# Reading a Nanobody Interface, Mutant by Mutant

A tyrosine projects from a strand of our target, offering a ring to lean on and a hydroxyl for hydrogen bonds. What should a binder put around it? The target is a DUF3006 domain-containing protein from unclassified Halobacteriales, and the binder is a nanobody.

Target: MVQCWLVERDYGSRNLITLVYATPDGEREHRKEIPVTAIRNGAVTVTAAKAIDETDLTAAADPDRYRQEIERLRDEHEPDDTL

Starting nanobody: QVQLVESGGGLVQAGGSLRLSCAASRSDWGIGLMGWYRQAPGKQRELVADINIDGSTEYADSVKGRFTIARDNAKNTAYLQMNSLKPEDTAVYYCNAFAYRRYFKFLWGQGTQVTVSS

The predicted pose of the binder on its target:
């Protein structure tokens, strides 16, 4: 398990959102699409950080930008903060 | 600070019609899924209808064929046309909307009373 930080969230079509959590060095990510209604009913909570199994991580799409975003997030939030 | 402006509720006789409106006050919030829930006294809040940005809709079985949801994306406003109203439709109707650009959260209106008399 690695503590990963929310570096990207987007609203797409068909009620889907994309959440991207990245490792602190910005080099690996977990990218997932979920129904936005999962937020409304509480099945998913959008937190500043989450513990992610290392086997679920892949190479990050934008490591430099993710490192910068993680630096901002850590300055402004505790890991369990709901965003 | 963050407001959904609801209107259109009231008292109506069974068989009548009402049209609810829900407008987001700020266009820079990026409004995604919009919809209505309703809650009658002593009952749990239930979904009535949803409409996404692309116009796709979902309805509770209890209102299919009687209620129509629509949206005007230029005004960030959703409309619920309620036809063939029944006493069982009496409830407080709550608008909600997902503000994806500013808050990444569902916003809730304060509720509009709809009362259907027999």

That tyrosine is the target's Y11, and a target helix adds V36, I39 and R40 to the site. All mutations are in the binder, numbered sequentially rather than by an antibody scheme. Every structure and binding change here is computed, with no measurement to confirm it.

## 1. N52Q and F104Y

N52, in CDR2, hydrogen-bonds to target Y11 and N15, while F104, in CDR3, rests against target R9, D10, I17 and L19. Do N52Q and F104Y leave binding intact?

No, predicted binding suffers, and we keep the starting design. The mutant cannot be placed reliably. The longer amide or the added hydroxyl may fit poorly.

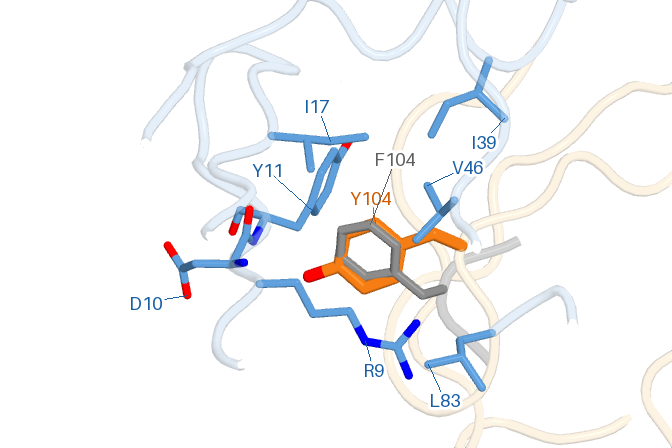
F104Y, with the old side chain gray, the new one orange, and target residues including R9, D10 and I17 blue. In every panel, a dashed line is a polar contact in that particular model; the description keeps to bonds found in a majority of the models.

## 2. N52S and F98L

F98, in CDR3, lies against target Y11, V36 and I39. Does F98L improve binding when N52S also shortens the hydrogen-bonding asparagine?

No, predicted binding is far worse, with no dependable pose. Leucine may underfill the space between strand and helix, though the serine could contribute.

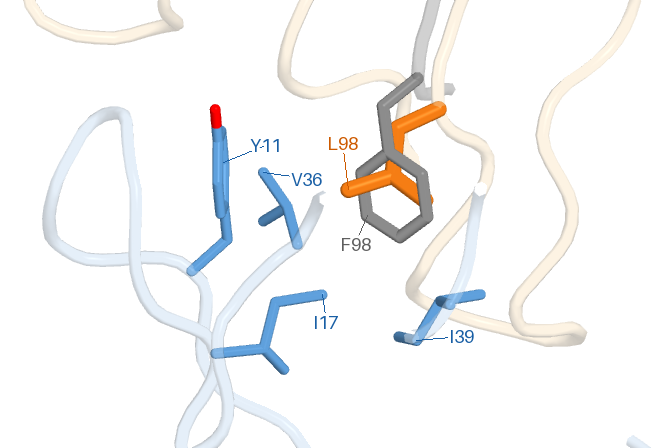
F98L with target Y11, I17, V36 and I39.

## 3. F104L and K105R

F104 covers the target's strands, while its neighbour K105 has no lasting partner. Do F104L and K105R help or harm?

They help predicted binding, and this becomes the running best. L104 meets target R9 and V46, and R105 grazes target I39, T82 and L83. Binder F98, R101 and Y103 gain contacts, although the salt bridge from D50 to target R40 goes. CDR3 seems to resettle, through either mutation or both.

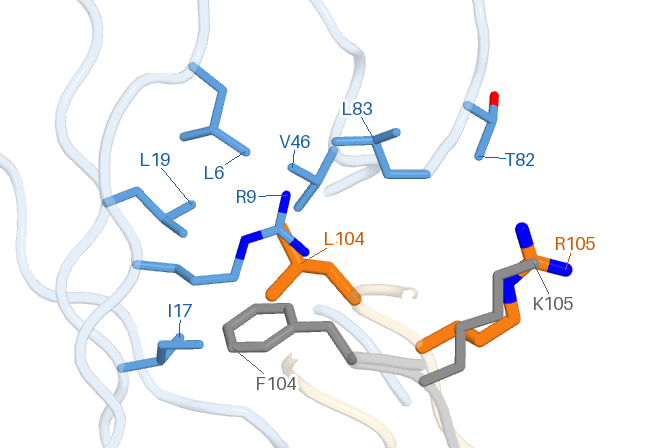
F104L and K105R with target R9, V46, T82 and L83.

## 4. G32R and L33M

In CDR1, G32 brushes target Y11, while L33 makes a backbone hydrogen bond to it and touches target N15. Are G32R and L33M a gain, a loss or a wash?

A large predicted loss. No convincing pose emerges, perhaps because the longer side chains crowd the tyrosine.

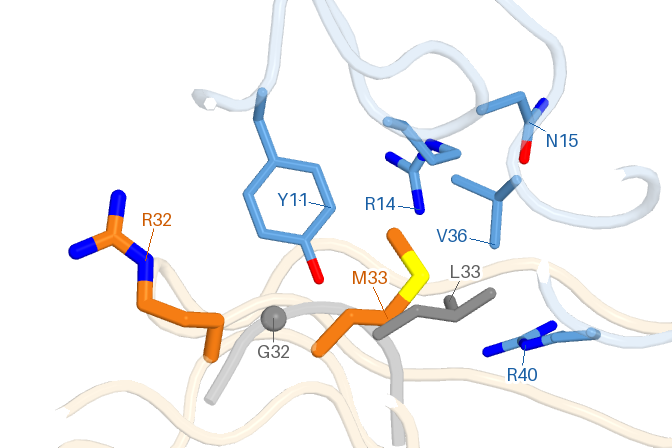
G32R and L33M with target Y11, R14 and N15.

## 5. Y103F and F106L

In CDR3, Y103 touches target L83, and F106 leans on target V36 and R40. Are Y103F and F106L likely to strengthen binding?

No, they are predicted to weaken it greatly. The new contacts are uncertain, so either the missing hydroxyl or the missing ring against the helix could matter.

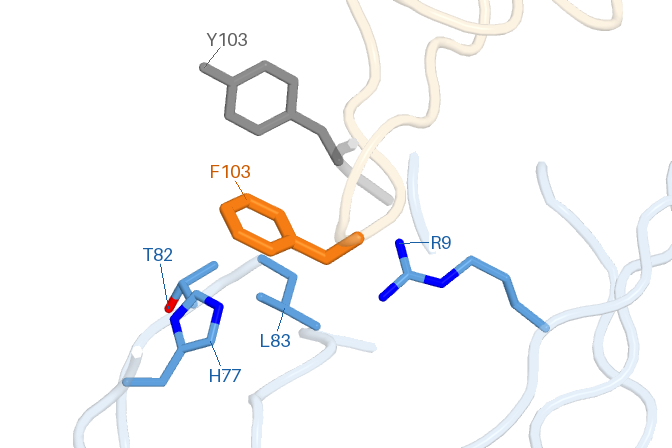
Y103F overlaid on the earlier pose, with target R9, H77, T82 and L83.

## 6. G32L

Now take G32 alone, at the edge of target Y11. Will the target be bound less tightly after G32L?

Yes, far less tightly in the prediction, and no pose is trustworthy. This single change suggests that the loop needs glycine's small size or backbone freedom.

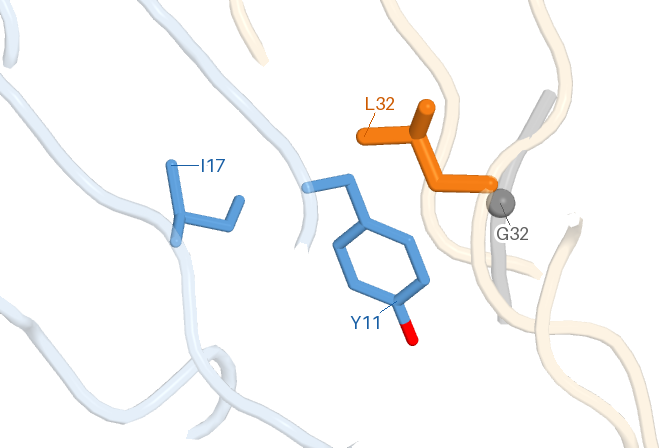
G32L with target Y11 and I17.

## 7. E58I

E58, in CDR2, makes no persistent contact with the target. Does E58I leave binding intact?

Yes, and predicted binding improves, so we carry it forward. I58 also stays clear of the target, but D50 regains its salt bridge to target R40, and L33 touches target V36 as it originally did. Removing a negative charge may help D50 settle, though no direct contact explains the gain.

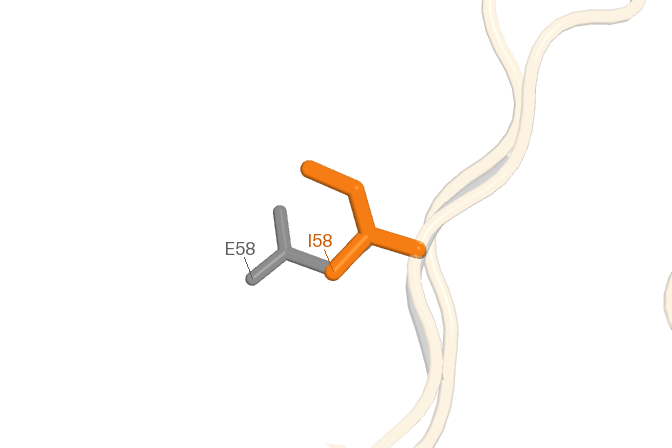
E58I, with no target residue close enough to draw.

## 8. Y100F and F106Q

Y100, in CDR3, sits against target Y11, and F106 now spans target V36, I39 and R40. Do Y100F and F106Q improve binding?

No, computed binding is much worse, and the pose is unresolved. A polar amide probably suits the helix's hydrophobic patch poorly, but Y100's hydroxyl may count too.

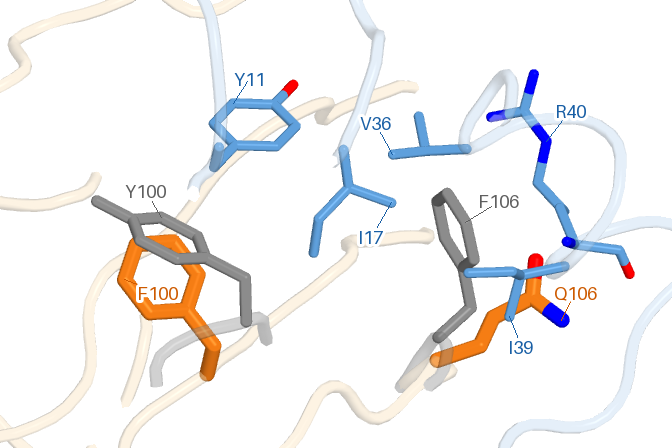
Y100F and F106Q overlaid on the earlier pose, with target Y11, V36, I39 and R40.

## 9. N52G and I53L

N52 now hydrogen-bonds to target Y11, N15 and the S13 backbone, and its neighbour I53 touches target Y11. Do N52G and I53L help or harm?

They are predicted to help, and both join the running best. G52 only skims target N15, while L53 keeps the tyrosine contact. Those hydrogen bonds appear dispensable here, perhaps offset by extra room or a better-fitting leucine.

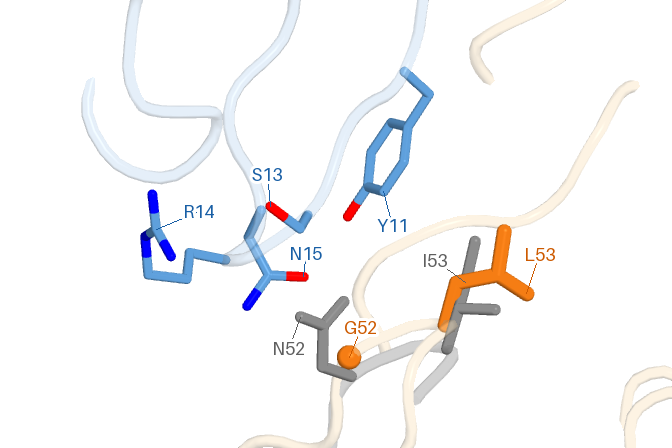
N52G and I53L with target Y11, S13, R14 and N15.

## 10. L104F and R105K

L104 now contacts target R9, L19, V46 and L83, and R105 hydrogen-bonds to that last residue's backbone. Restore the originals with L104F and R105K: gain, loss or wash?

A predicted wash, so the running best stands. F104 reaches target D10 and I17, but K105 disengages and R101 loses its backbone bond to target R9. The trades may cancel, suggesting that this pair's earlier advantage depended on context.

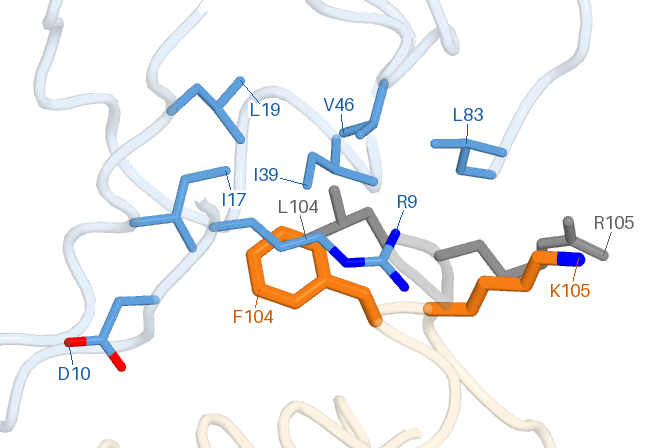
L104F and R105K with target R9, D10, I17 and L83.

## 11. D54Y and F106L

D54, in CDR2, hydrogen-bonds to the backbone of target R14, while F106 rests on target V36 and R40. Are D54Y and F106L likely to strengthen binding?

No, a steep drop is predicted, without a reliable pose. Suspicion again falls on losing F106's ring, although tyrosine could also disrupt the aspartate's bond.

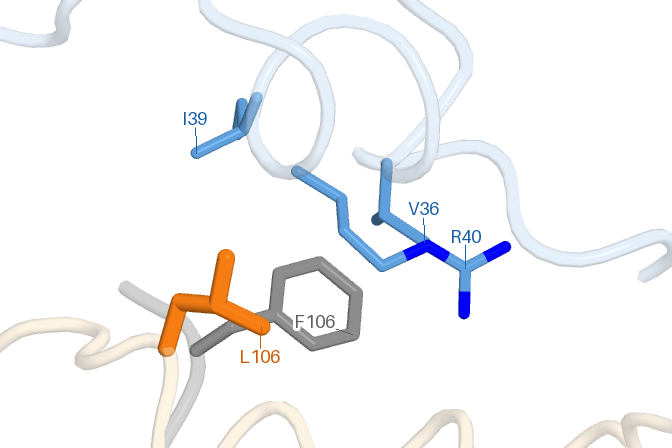
F106L overlaid on the earlier pose, with target V36, I39 and R40.

## 12. D50V and Y100K

D50, in CDR2, pairs with target R40, and Y100 flanks target Y11. Will the target be held less tightly after D50V and Y100K?

Yes, much less tightly as modelled, and the placement is uncertain. Valine cannot form a salt bridge and lysine has no aromatic face, so either could be responsible.

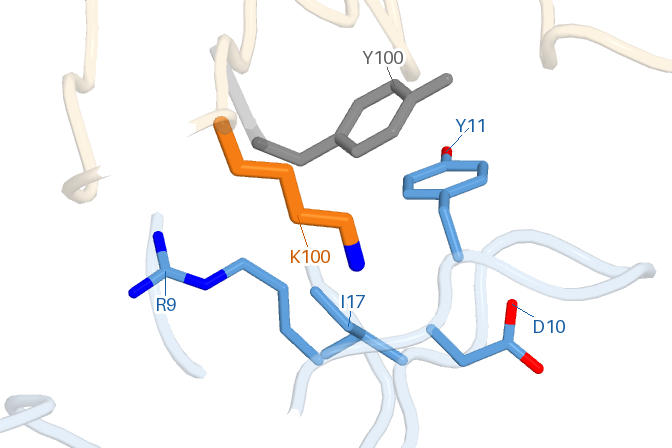
Y100K overlaid on the earlier pose, with target R9, D10, Y11 and I17.

## 13. G52I and Y100F

G52 lightly touches target N15, and Y100 lies beside target Y11. Do G52I and Y100F leave binding intact?

No, predicted binding is badly impaired. F100 still meets the tyrosine, but binder I52, D50, S56 and I58 engage target R14, while L33 loses target Y11, N15 and V36. Bulk at position 52 may push the binder into a poorer arrangement.

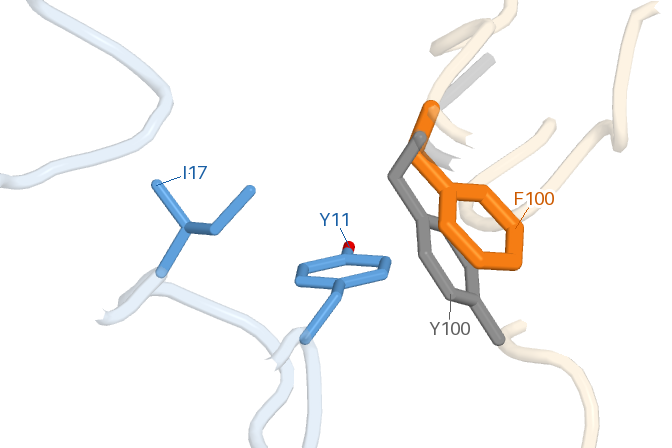
Y100F with target Y11 and I17.

## 14. G52K and Y100D

Now put charges at those same positions, beside target N15 and Y11. Do G52K and Y100D improve binding?

No, it is predicted to be far worse. Without a credible pose, we can only suspect crowding by lysine or the loss of aromatic contact.

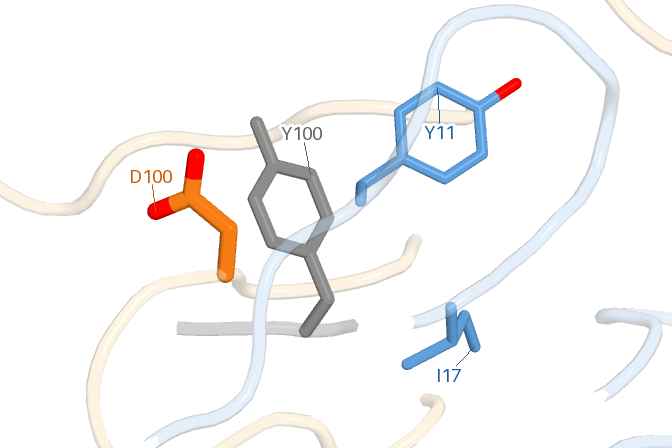
Y100D with target Y11 and I17.

## 15. L33N

L33 makes its backbone bond to target Y11 and nestles against target N15 and V36. Does the similarly sized but polar L33N help or harm?

It harms predicted binding severely. N33 hydrogen-bonds to target Y11 and the R14 backbone, D50 also engages target R14, and L104 loses target L19 and L83. Leucine's hydrophobic fit probably seats the binder in a way these new bonds cannot.

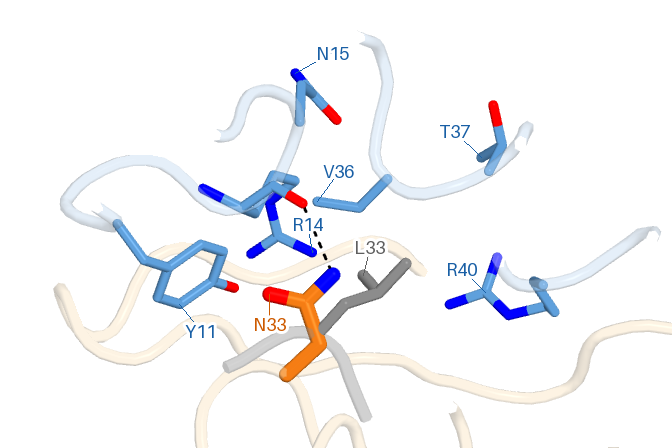
L33N with target Y11, R14, N15 and V36.

## 16. G32V and G52N

G32 just reaches target Y11, as G52 does target N15. Are G32V and G52N a gain, a loss or a wash?

A heavy predicted loss. Both new residues touch the tyrosine, N52 with a hydrogen bond, yet L33 loses its hold and CDR2 gains bonds to target R14. Since earlier designs accommodated N52, and G32L alone fared badly, valine is the likelier cause.

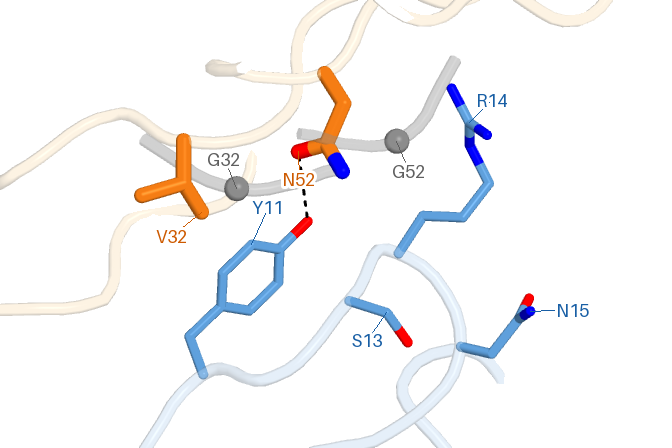
G32V and G52N with target Y11, S13, R14 and N15.

## 17. W29S and G30R

Neither W29 nor G30, in CDR1, touches the target consistently. Are W29S and G30R likely to strengthen binding?

Yes, predicted binding improves, and both are kept. Neither new residue finds a steady partner, but binder R102 gains a backbone bond to target R9 and a salt bridge to target E76, while Y103 and L104 give up some contacts. The effect seems indirect, and its cause is unclear.

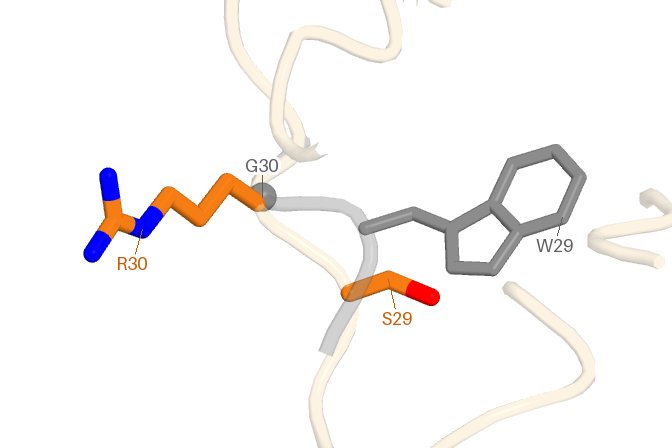
W29S and G30R, with no target residue close enough to draw.

## What does this target want?

The best design overall carries W29S, G30R, N52G, I53L, E58I, F104L and K105R. It is predicted to bind far better than the start, with a confidently modelled interface.

Final nanobody: QVQLVESGGGLVQAGGSLRLSCAASRSDSRIGLMGWYRQAPGKQRELVADIGLDGSTIYADSVKGRFTIARDNAKNTAYLQMNSLKPEDTAVYYCNAFAYRRYLRFLWGQGTQVTVSS

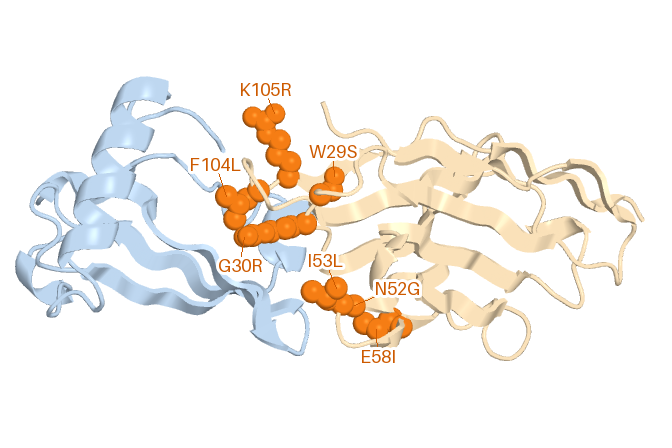
The final complex, with the target pale blue, the binder pale orange, and side chains that differ from the start as orange spheres.

Around target Y11, the predictions favor a hydrophobic collar of binder L33, L53, F98 and Y100, with glycines at 32 and 52. The evidence is cleanest for G32 and L33, each mutated alone.

At the target's helix, they favor aromatic F98 and F106 over V36 and I39, with binder D50, Y37 and N96 as polar partners for target R40. Every mutant replacing F98, Y100 or F106 fares far worse, though always with a second mutation. Near target R9 and L83 there is more latitude: binder positions 104 and 105 accept leucine with arginine or phenylalanine with lysine.

The predictions argue against bulk at binder position 32, a polar replacement for L33 and, less certainly, large residues at 52 or removal of the central aromatic rings. They favor keeping L33 seated over collecting extra bonds to target R14, and they reward some changes outside the contact surface, such as E58I and the pair W29S and G30R.